The binder, an antibody Fv, covers a short helix near the N-terminus of Thioredoxin 1 from Pirellulaceae, together with its flanking loops, part of a second helix and a neighbouring loop. This surface mixes acidic side chains with small hydrophobic patches.

Target sequence: MSSPQLTHETYADFVASNPFAVVHCWAVWNGYDHQMRSALADQMPHFPQIAFAEFDVDPPDHHDICRELNVHGPPFLALYRDGVLVTSRVGLMDRADLRAFLDGLLNPAA

Starting design: VH: EVQLVQSGAEVKKPGASVKVSCKASGYTFTYSSIHWVRQAPGQGLEWIGGINLLQGNIVYRRKFQGRVTMTADTSTSTVYMELSSLRSEDTAVYYCARYPGLSGFDVWGQGTLVTVSS VL: DVQVTQSPSSLSASVGDRVTITCRSSQSIYVVLRKRSLSWYLHKPGKAPQLLIYEVSKRASGVPDRFSGSGSGTDFTLTISSLQPEDFATYYCMQRHRRSWTFGQGTKVEIK

Predicted complex (target, then binder):
């Protein structure tokens, strides 16, 4: 039920293996990440085409990936199409904004 | 110690199916993909497909699409590859291999000879 | 889709020789999170393949220093600096592009 936790060793294969992937970058010290996790769980049934995962920003061996993504702070979402980062966003989103953001991954024409 | 142990050799007739097992040990089963690669006599290595065990999603080489089915049983840490509608050119040694991301196929099973003959 | 061609198809060499095998692909190497998805394998009759090199140039655990990898773009090289008797084998490169994994056709190295 919960999204898998990625490590620095599993991240690349995860995003490359899925046509559509969303990674939630989070930290234990950031209370807004609990809200983001809940909001994503609420949306997952509406997006069966999207693979969702989580990535902790705190472990030192995760910092190279965070630097490459330019993670300004959690909560942070990174959206991938065939392993290529297509967009990202920092900060909590309400239900409508999150839904629209996820729809954009599947429907890039807009 | 990471190990992949495969089921034994099979002899099949054309048109039959074969199901080869690959039991993993020594690592967290769901944290690596497992792929299948074969080598027919006198030929090179040929990728068949793979299963990502973190999510359960599967990819097959287009050539095998429709004839191959890959499944996993997490309770026994075992992956299966079933190849149907067998032909003589499917005679090969079939390997399972662990793919822990872009690190390549780092651990291989011992191979399973499948012979398809009339 | 992606074609991966090795050269030469076979070669004969003496113990102590420097051996170079090339791998060329029809497309530039697939990169995810700055990791280049090319690897090299050794395969002996009756044995499972063995990973030698991953991410173009990184040696797998337990692989001797005489094996090295290099290259960029579409052209990659495996070098054996001083061939040993146990290096008689067939060598394969493999590239991943998205959800496709492609082996080269192999290079058989025979010791004179």
């Amino acid at each position: 039920m919960s999204s898998p936790q990625l490590t620095h060793e599993t991240y690349a294969d995860f995003v490359a293996s899925n046509p559509f992937a969303v990674v939630h970058c989070w930290a234990v010290w950031n209370g807004y990440d609990h809200q983001m996790r809940s909001a994503l769980a609420d949306q997952m049934p509406h997006f069966p085409q999207i693979a969702f995962a989580e990535f902790d920003v705190d472990p030192p061996d995760h910092h190279d990936i965070c630097r490459e993504l330019n993670v300004h702070g959690p909560p942070f979402l990174a959206l991938y199409r065939d392993g290529v980062l297509v967009t990202s966003r920092v900060g909590l989103m309400d239900r409508a904004d999150l839904r629209a953001f996820l729809d954009g991954l599947l429907n890039p024409a807009a | 110690e990471v190990q992949l142990v495969q089921s034994g050799a099979e002899v099949k007739k054309p048109g039959a199916s074969v199901k080869v097992s690959c039991k993993a040990s020594g690592y967290t089963f769901t944290y690596s993909s497992i792929h299948w690669v074969r080598q027919a006599p006198g030929q090179g290595l040929e990728w068949i497909g793979g299963i990502n065990l973190l999510q359960g999603n599967i990819v097959y080489r287009r050539k095998f699409q429709g004839r191959v089915t890959m499944t996993a049983d997490t309770s026994t840490s075992t992956v299966y590859m079933e190849l149907s509608s067998l032909r003589s050119e499917d005679t090969a040694v079939y390997y399972c291999a662990r793919y822990p991301g872009l690190s390549g196929f780092d651990v291989w099973g011992q191979g399973t000879l499948v012979t398809v003959s009339s | 889709d992606v074609q991966v061609t090795q050269s030469p198809s076979s070669l004969s060499a003496s113990v102590g020789d420097r051996v170079t095998i090339t791998c060329r692909s029809s497309q530039s190497i697939y990169v995810v999170l700055r990791k280049r998805s090319l690897s090299w394998y050794l395969h002996k009759p009756g044995k499972a393949p063995q990973l030698l090199i991953y991410e173009v140039s990184k040696r797998a655990s337990g692989v001797p220093d005489r094996f090295s990898g290099s290259g960029s773009g579409t052209d990659f090289t495996l070098t054996i600096s001083s061939l040993q008797p146990e290096d008689f084998a067939t060598y394969y490169c493999m590239q991943r592009h998205r959800r496709s994994w492609t082996f080269g056709q192999g290079t058989k190295v025979e010791i004179k």

Numbering runs sequentially along each chain rather than following an antibody scheme. Binder residues are marked VH or VL, and all others belong to the target. Every structure here, and every gain, loss or tie in binding, is calculated rather than measured.

At the start, VH Ser33 and VL Arg96 meet Asp13 on the target's short helix, while VH Leu102, VL Val32 and VL Leu33 gather around Ala12. Other VL arginines pair with Glu68 and Asp82. Each variant is made from and compared with the reference, the best design so far.

VL Arg99Tyr is predicted to bind far worse. In the reference, this CDR-L3 arginine lies against target Ser17 and Pro19 and forms a salt bridge with Asp82. The variant cannot be placed reliably on the target. Tyrosine is neutral, so loss of the charge pair is a likely cause.

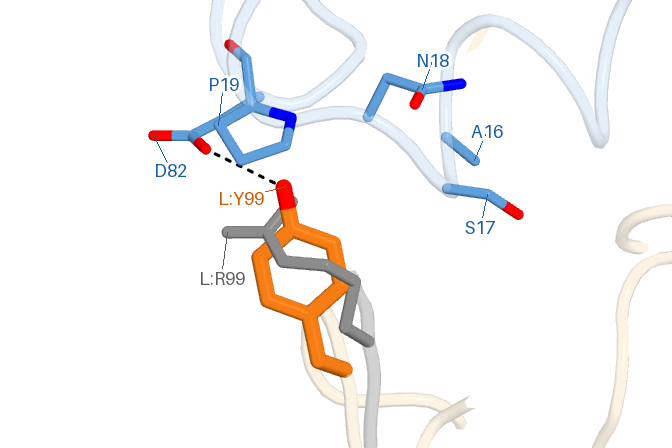
VL Arg99Tyr is shown with the old side chain in gray, the new one in orange and target residues, including Ser17, Pro19 and Asp82, in blue. Dashes in these pictures mark polar contacts in a single prediction; the text counts only contacts that most of the models share.

With VL Arg96Met, predicted binding is far worse. This arginine, also in CDR-L3, forms a salt bridge with Asp13, rests on Ala16 and hydrogen-bonds to Ser17. Methionine is long and flexible but lacks the charge and hydrogen-bond donors, which may be why no dependable binding mode emerges.

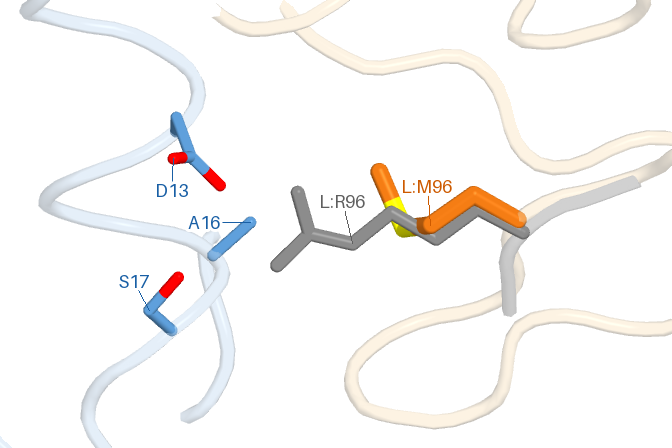
VL Arg96Met is laid onto the reference pose beside target Asp13, Ala16 and Ser17.

VH Gly101Ser is predicted to bind better and becomes the reference. In CDR-H3, the glycine only grazes Glu9 and Asp13, and the serine only grazes Glu9 and Ala12. Elsewhere, VL Leu33 gains packing against Glu68 while VH Tyr99 loses its contact with Asp13. These shifts do not clearly explain the gain.

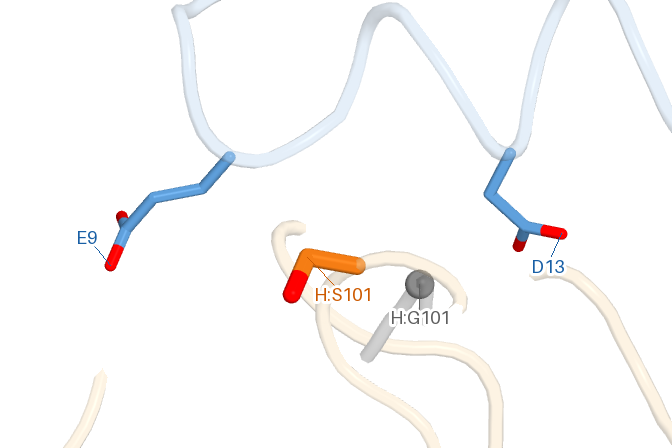
VH Gly101Ser appears with target Glu9 and Asp13.

The VL Val32Leu variant is expected to bind much worse. The CDR-L1 valine sits against Ala12, and with leucine the model finds no convincing placement. Covering an alanine brings the loop close to the helix, so there may be no room for a longer side chain.

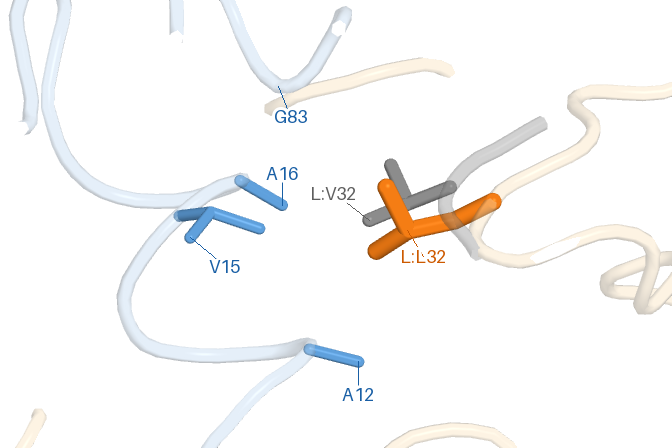
VL Val32Leu is drawn with target Ala12, Val15, Ala16 and Gly83.

VH Gln55Phe gives better predicted binding and is carried forward. The CDR-H2 glutamine contacts Phe14 and hydrogen-bonds to Asn18. Phenylalanine gives up that bond but spreads across Asp13, Phe14 and Ser17. Alongside it, VH Leu54 reaches Thr10 and VH Asn57 gains a hydrogen bond to the Ser17 backbone. The broad ring appears to seat the whole loop more closely.

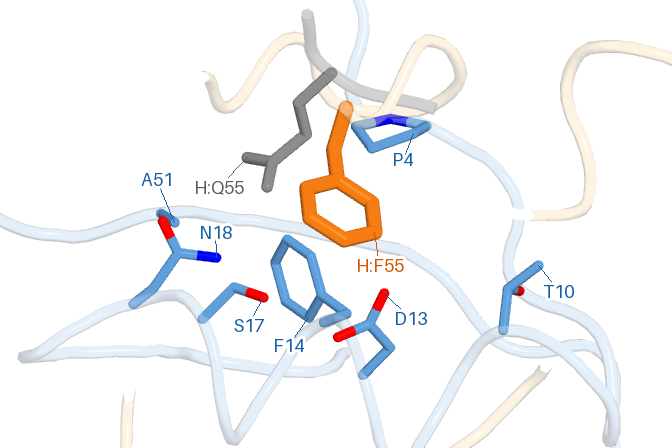
VH Gln55Phe is shown among target residues including Asp13, Phe14, Ser17 and Asn18.

VL Arg96Tyr is predicted to bind far worse than the new reference. The arginine's links to Asp13, Ala16 and Ser17 give way to a complex too uncertain to interpret. Tyrosine can donate a hydrogen bond, yet it fares badly as methionine does, which suggests that the positive charge beside Asp13 matters.

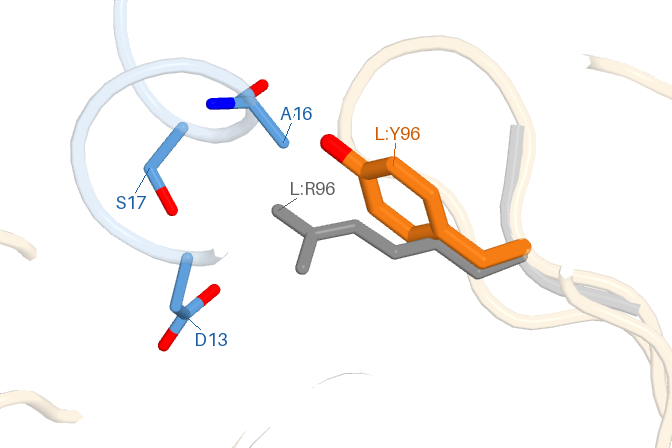
VL Arg96Tyr is superimposed on the reference pose with target Asp13, Ala16 and Ser17.

For VH Phe55Leu, the prediction is much worse binding. Phenylalanine covers Asp13, Phe14 and Ser17, whereas the leucine variant has no reliable placement. Hydrophobicity alone seems insufficient here. Leucine offers neither the flat face of the ring nor the hydrogen bond of the earlier glutamine.

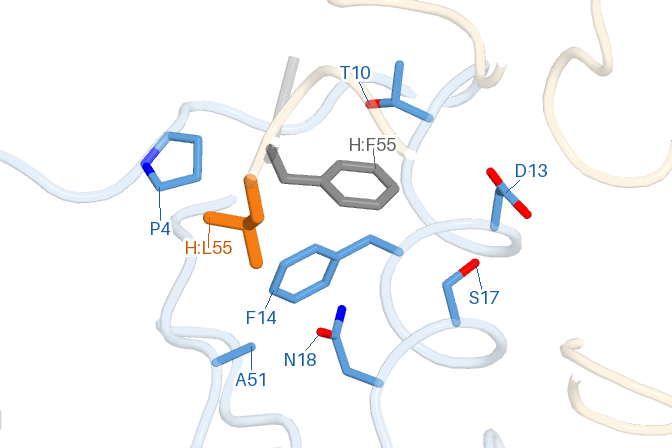
VH Phe55Leu appears near target Asp13, Phe14 and Ser17.

Together, VH Leu54Ile, VH Ser101Val and VL Val32Ile are predicted to bind far worse. In the current reference, VH Leu54 lies on Pro4 and Thr10, VH Ser101 contacts Glu9 and hydrogen-bonds to its backbone, and VL Val32 meets Ala12. No trustworthy structure results. Altered packing or the lost hydroxyl could be responsible, but the effects cannot be separated.

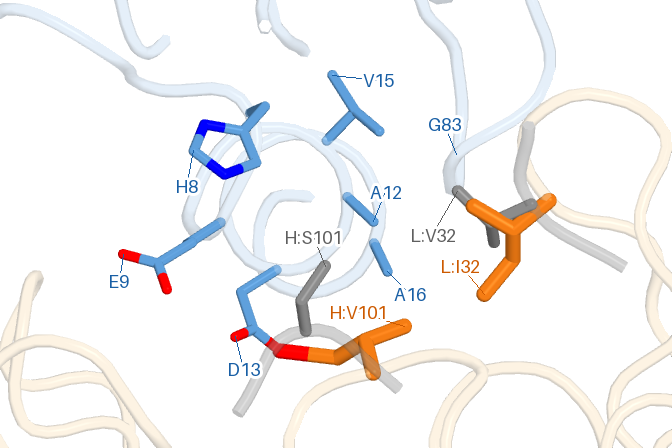
VL Val32Ile and VH Ser101Val are drawn with target residues including Glu9, Ala12 and Ala16.

VH Asn52Phe leaves predicted binding about the same, and the reference stands. The CDR-H2 asparagine hydrogen-bonds to Asp13, while phenylalanine leans against Asp13 and Ser17. The added packing may roughly repay the lost bond.

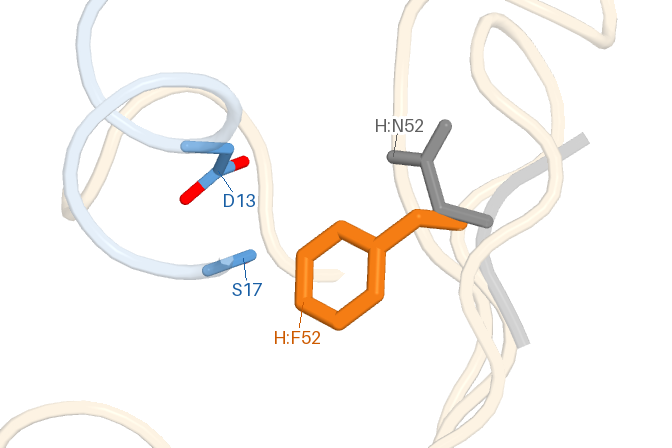
VH Asn52Phe is shown beside target Asp13 and Ser17.

A variant combining VH Tyr31Lys, VL Tyr30Leu and VL Arg34Gly is expected to bind far worse. In the reference, VH Tyr31 of CDR-H1 rests on Thr7 and Thr10. In CDR-L1, VL Tyr30 covers Ala16 and hydrogen-bonds to the Asp82 backbone, and VL Arg34 forms a salt bridge with Glu68. The variant's placement is uncertain, and no single substitution can be blamed.

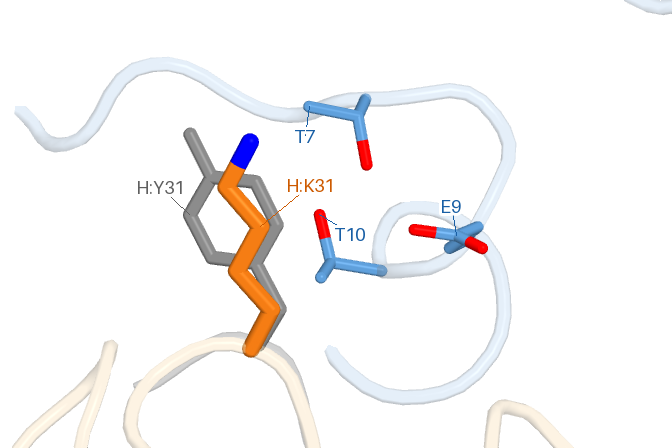
VH Tyr31Lys appears with target Thr7, Glu9 and Thr10.

With VH Pro100Val, the design is predicted to bind better, and it becomes the reference. The CDR-H3 proline has no consistent target contact, and valine only brushes Glu9. So light a touch explains little, although removing the proline ring may let the backbone settle more favorably.

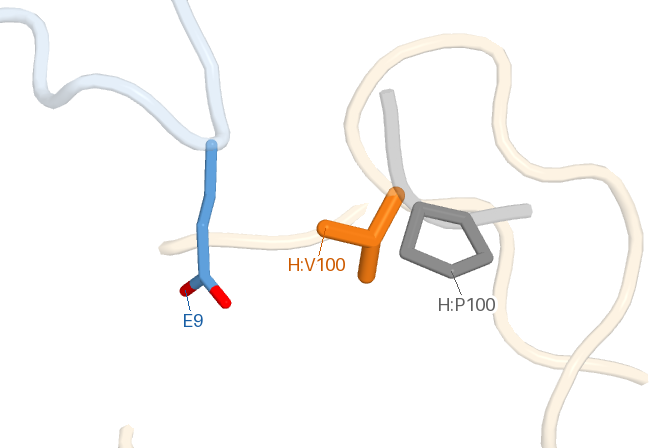
VH Pro100Val is drawn next to target Glu9.

The combination of VH Tyr31Asn, VH Ser101Gly and VL Arg34Asn is predicted to bind better, and all three are kept. VH Tyr31, by now only skimming Thr7 and Thr10, gives way to an asparagine that hydrogen-bonds to Glu9. Where VH Ser101 rests against Glu9, the restored glycine forms a backbone-to-backbone hydrogen bond with it. VL Asn34 stays against Glu68, with a hydrogen bond replacing the salt bridge. Better bonding to Glu9 is a plausible reason, but the credit belongs to the set. Since serine earlier improves on glycine, the preference at VH 101 may depend on its surroundings.

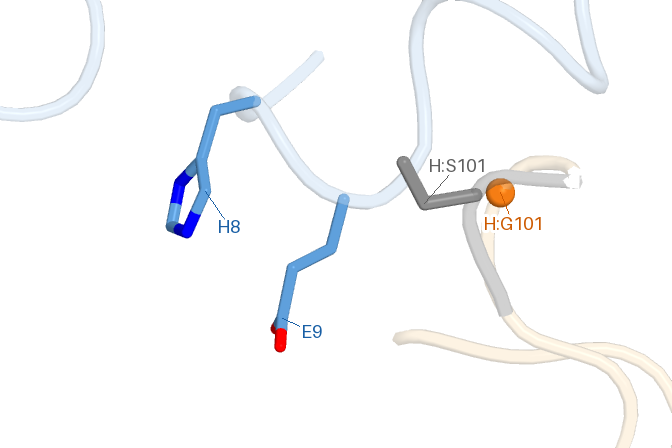
VH Ser101Gly is shown with target His8 and Glu9.

VL Arg98Lys makes little difference to predicted binding and is not adopted. At this CDR-L3 position, both side chains lie against Asp82 and form a salt bridge with it, so either positive group seems to serve.

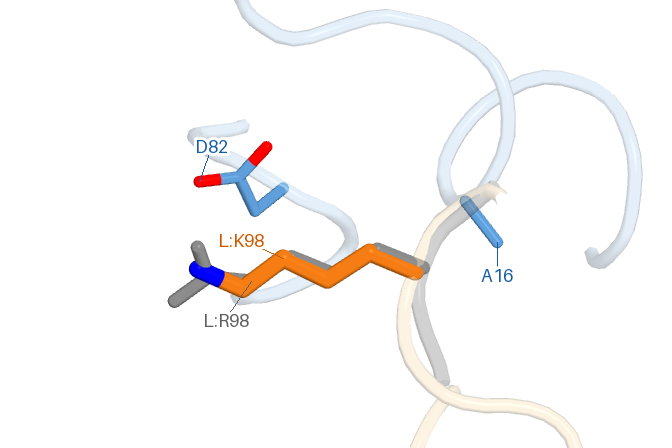
VL Arg98Lys appears beside target Ala16 and Asp82.

Predicted binding is far worse with VH Phe55Ser, VH Asn57Asp and VL Arg96Leu. The set removes the ring over Phe14, alters the residue that hydrogen-bonds to Asn18 and the Ser17 backbone, and takes away the salt bridge to Asp13. It also makes the binder more negative against an acidic surface. No credible complex emerges, which fits the earlier single substitutions of VH Phe55 and VL Arg96 but leaves the effect of VH Asn57Asp unknown.

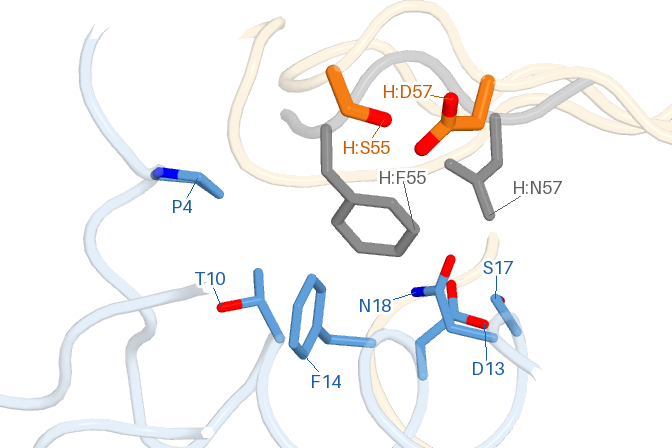
VH Phe55Ser and VH Asn57Asp are laid onto the reference pose near target Phe14, Ser17 and Asn18.

The variant with VH Val100Leu, VL Tyr30Leu and VL Asn34Gly is predicted to bind much worse. VH Val100 now sits against Glu9, and leucine does likewise. VL Leu30, however, loses the hydrogen bond to the Asp82 backbone and scarcely reaches Ala16. VL Gly34 keeps only a faint touch on Glu68, and VL Leu33 loses its packing on Ala12. The contacts point to a loosened CDR-L1, though neither VL substitution is tested alone.

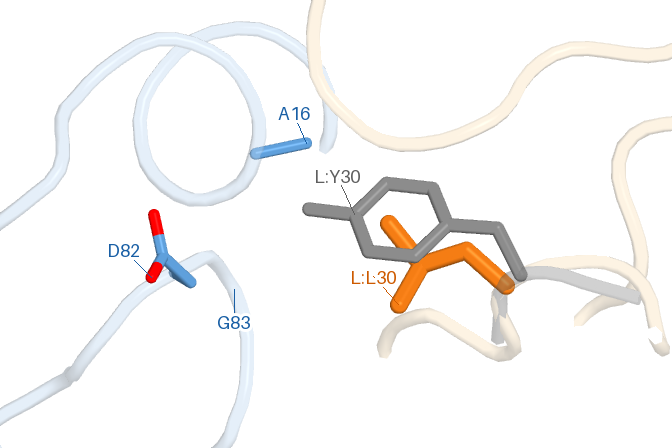
VL Tyr30Leu is drawn with target Ala16, Asp82 and Gly83.

VL Leu33Phe is expected to bind far worse. Leucine fits against Tyr11, Ala12 and Ile65, spanning both helices. Phenylalanine keeps these partners and adds Glu68, Leu69 and Tyr80, while VL Asn34 loses its packing against Glu68. The wider contact does not account for the result, although the ring may crowd the site and displace its neighbour.

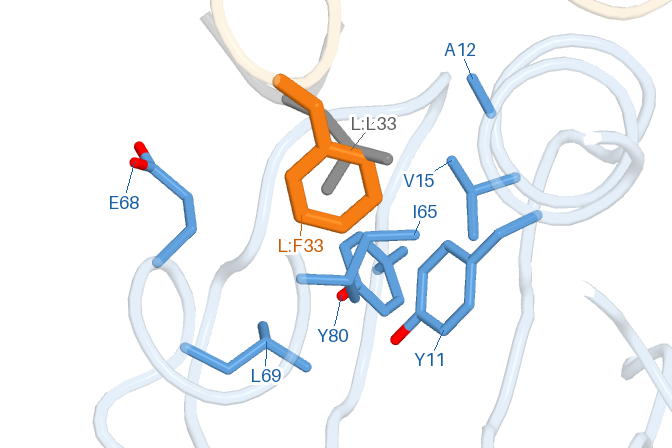
VL Leu33Phe is shown among target Tyr11, Ala12, Ile65, Glu68, Leu69 and Tyr80.

VH Asn52Leu is predicted to bind worse. Leucine trades the hydrogen bond to Asp13 for simple packing. VH Phe55 also comes away from Asp13 and Ser17, and VH Asn57 loses its bond to the Ser17 backbone. Unlike phenylalanine at this position, leucine seems to unsettle CDR-H2 without making up for the lost bond.

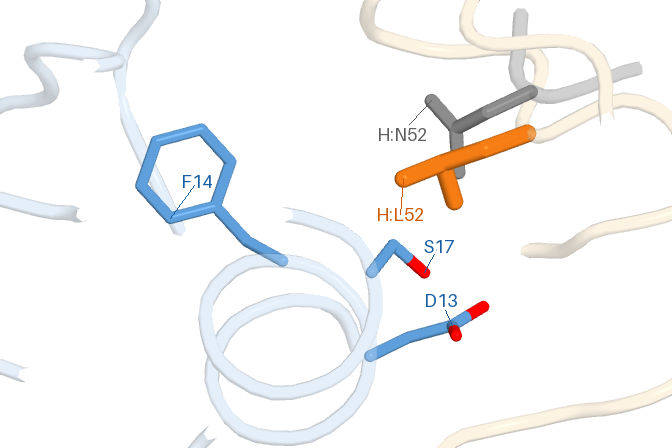
VH Asn52Leu appears with target Asp13, Phe14 and Ser17.

The best design overall carries VH Tyr31Asn, VH Gln55Phe, VH Pro100Val and VL Arg34Asn, with VH 101 back at its original glycine. It is predicted to bind far better than the start, and its interface is modelled with confidence.

Final design: VH: EVQLVQSGAEVKKPGASVKVSCKASGYTFTNSSIHWVRQAPGQGLEWIGGINLLFGNIVYRRKFQGRVTMTADTSTSTVYMELSSLRSEDTAVYYCARYVGLSGFDVWGQGTLVTVSS VL: DVQVTQSPSSLSASVGDRVTITCRSSQSIYVVLNKRSLSWYLHKPGKAPQLLIYEVSKRASGVPDRFSGSGSGTDFTLTISSLQPEDFATYYCMQRHRRSWTFGQGTKVEIK

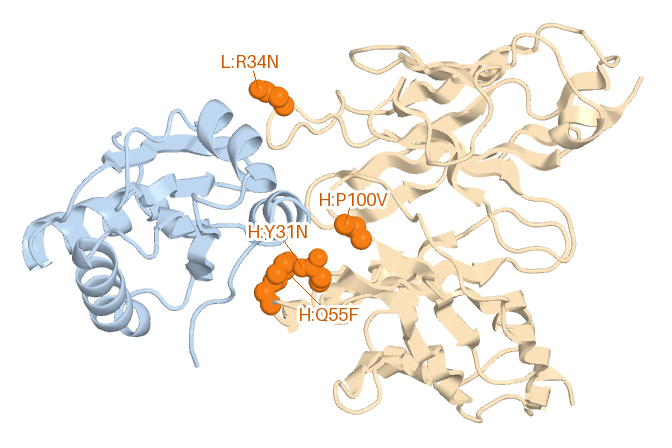
The whole final complex has the target in pale blue, the binder in pale orange and the side chains that differ from the start as orange spheres.

Against this target, the predictions favor positive charges in CDR-L3: VL Arg96 at Asp13, and VL Arg99 with either arginine or lysine at VL 98 around Asp82. Neutral hydrogen bonds complete the recognition of the acidic residues. VH Ser33 and VH Asn52 meet Asp13, with phenylalanine tolerated at the latter position. VH Asn31 and the VH Gly101 backbone meet Glu9, and VL Asn34 meets Glu68, though these three are supported only as a group.

For packing, the predictions favor an aromatic ring at VH 55 over Phe14, valine over proline at VH 100, and a close-fitting CDR-L1, with VL Tyr30 on Ala16 and VL Val32 and VL Leu33 around Ala12. They argue against removing the charge at VL 96 or VL 99, enlarging VL 32 or VL 33, placing leucine at VH 52 or VH 55, and trimming VL 30 and VL 34 together.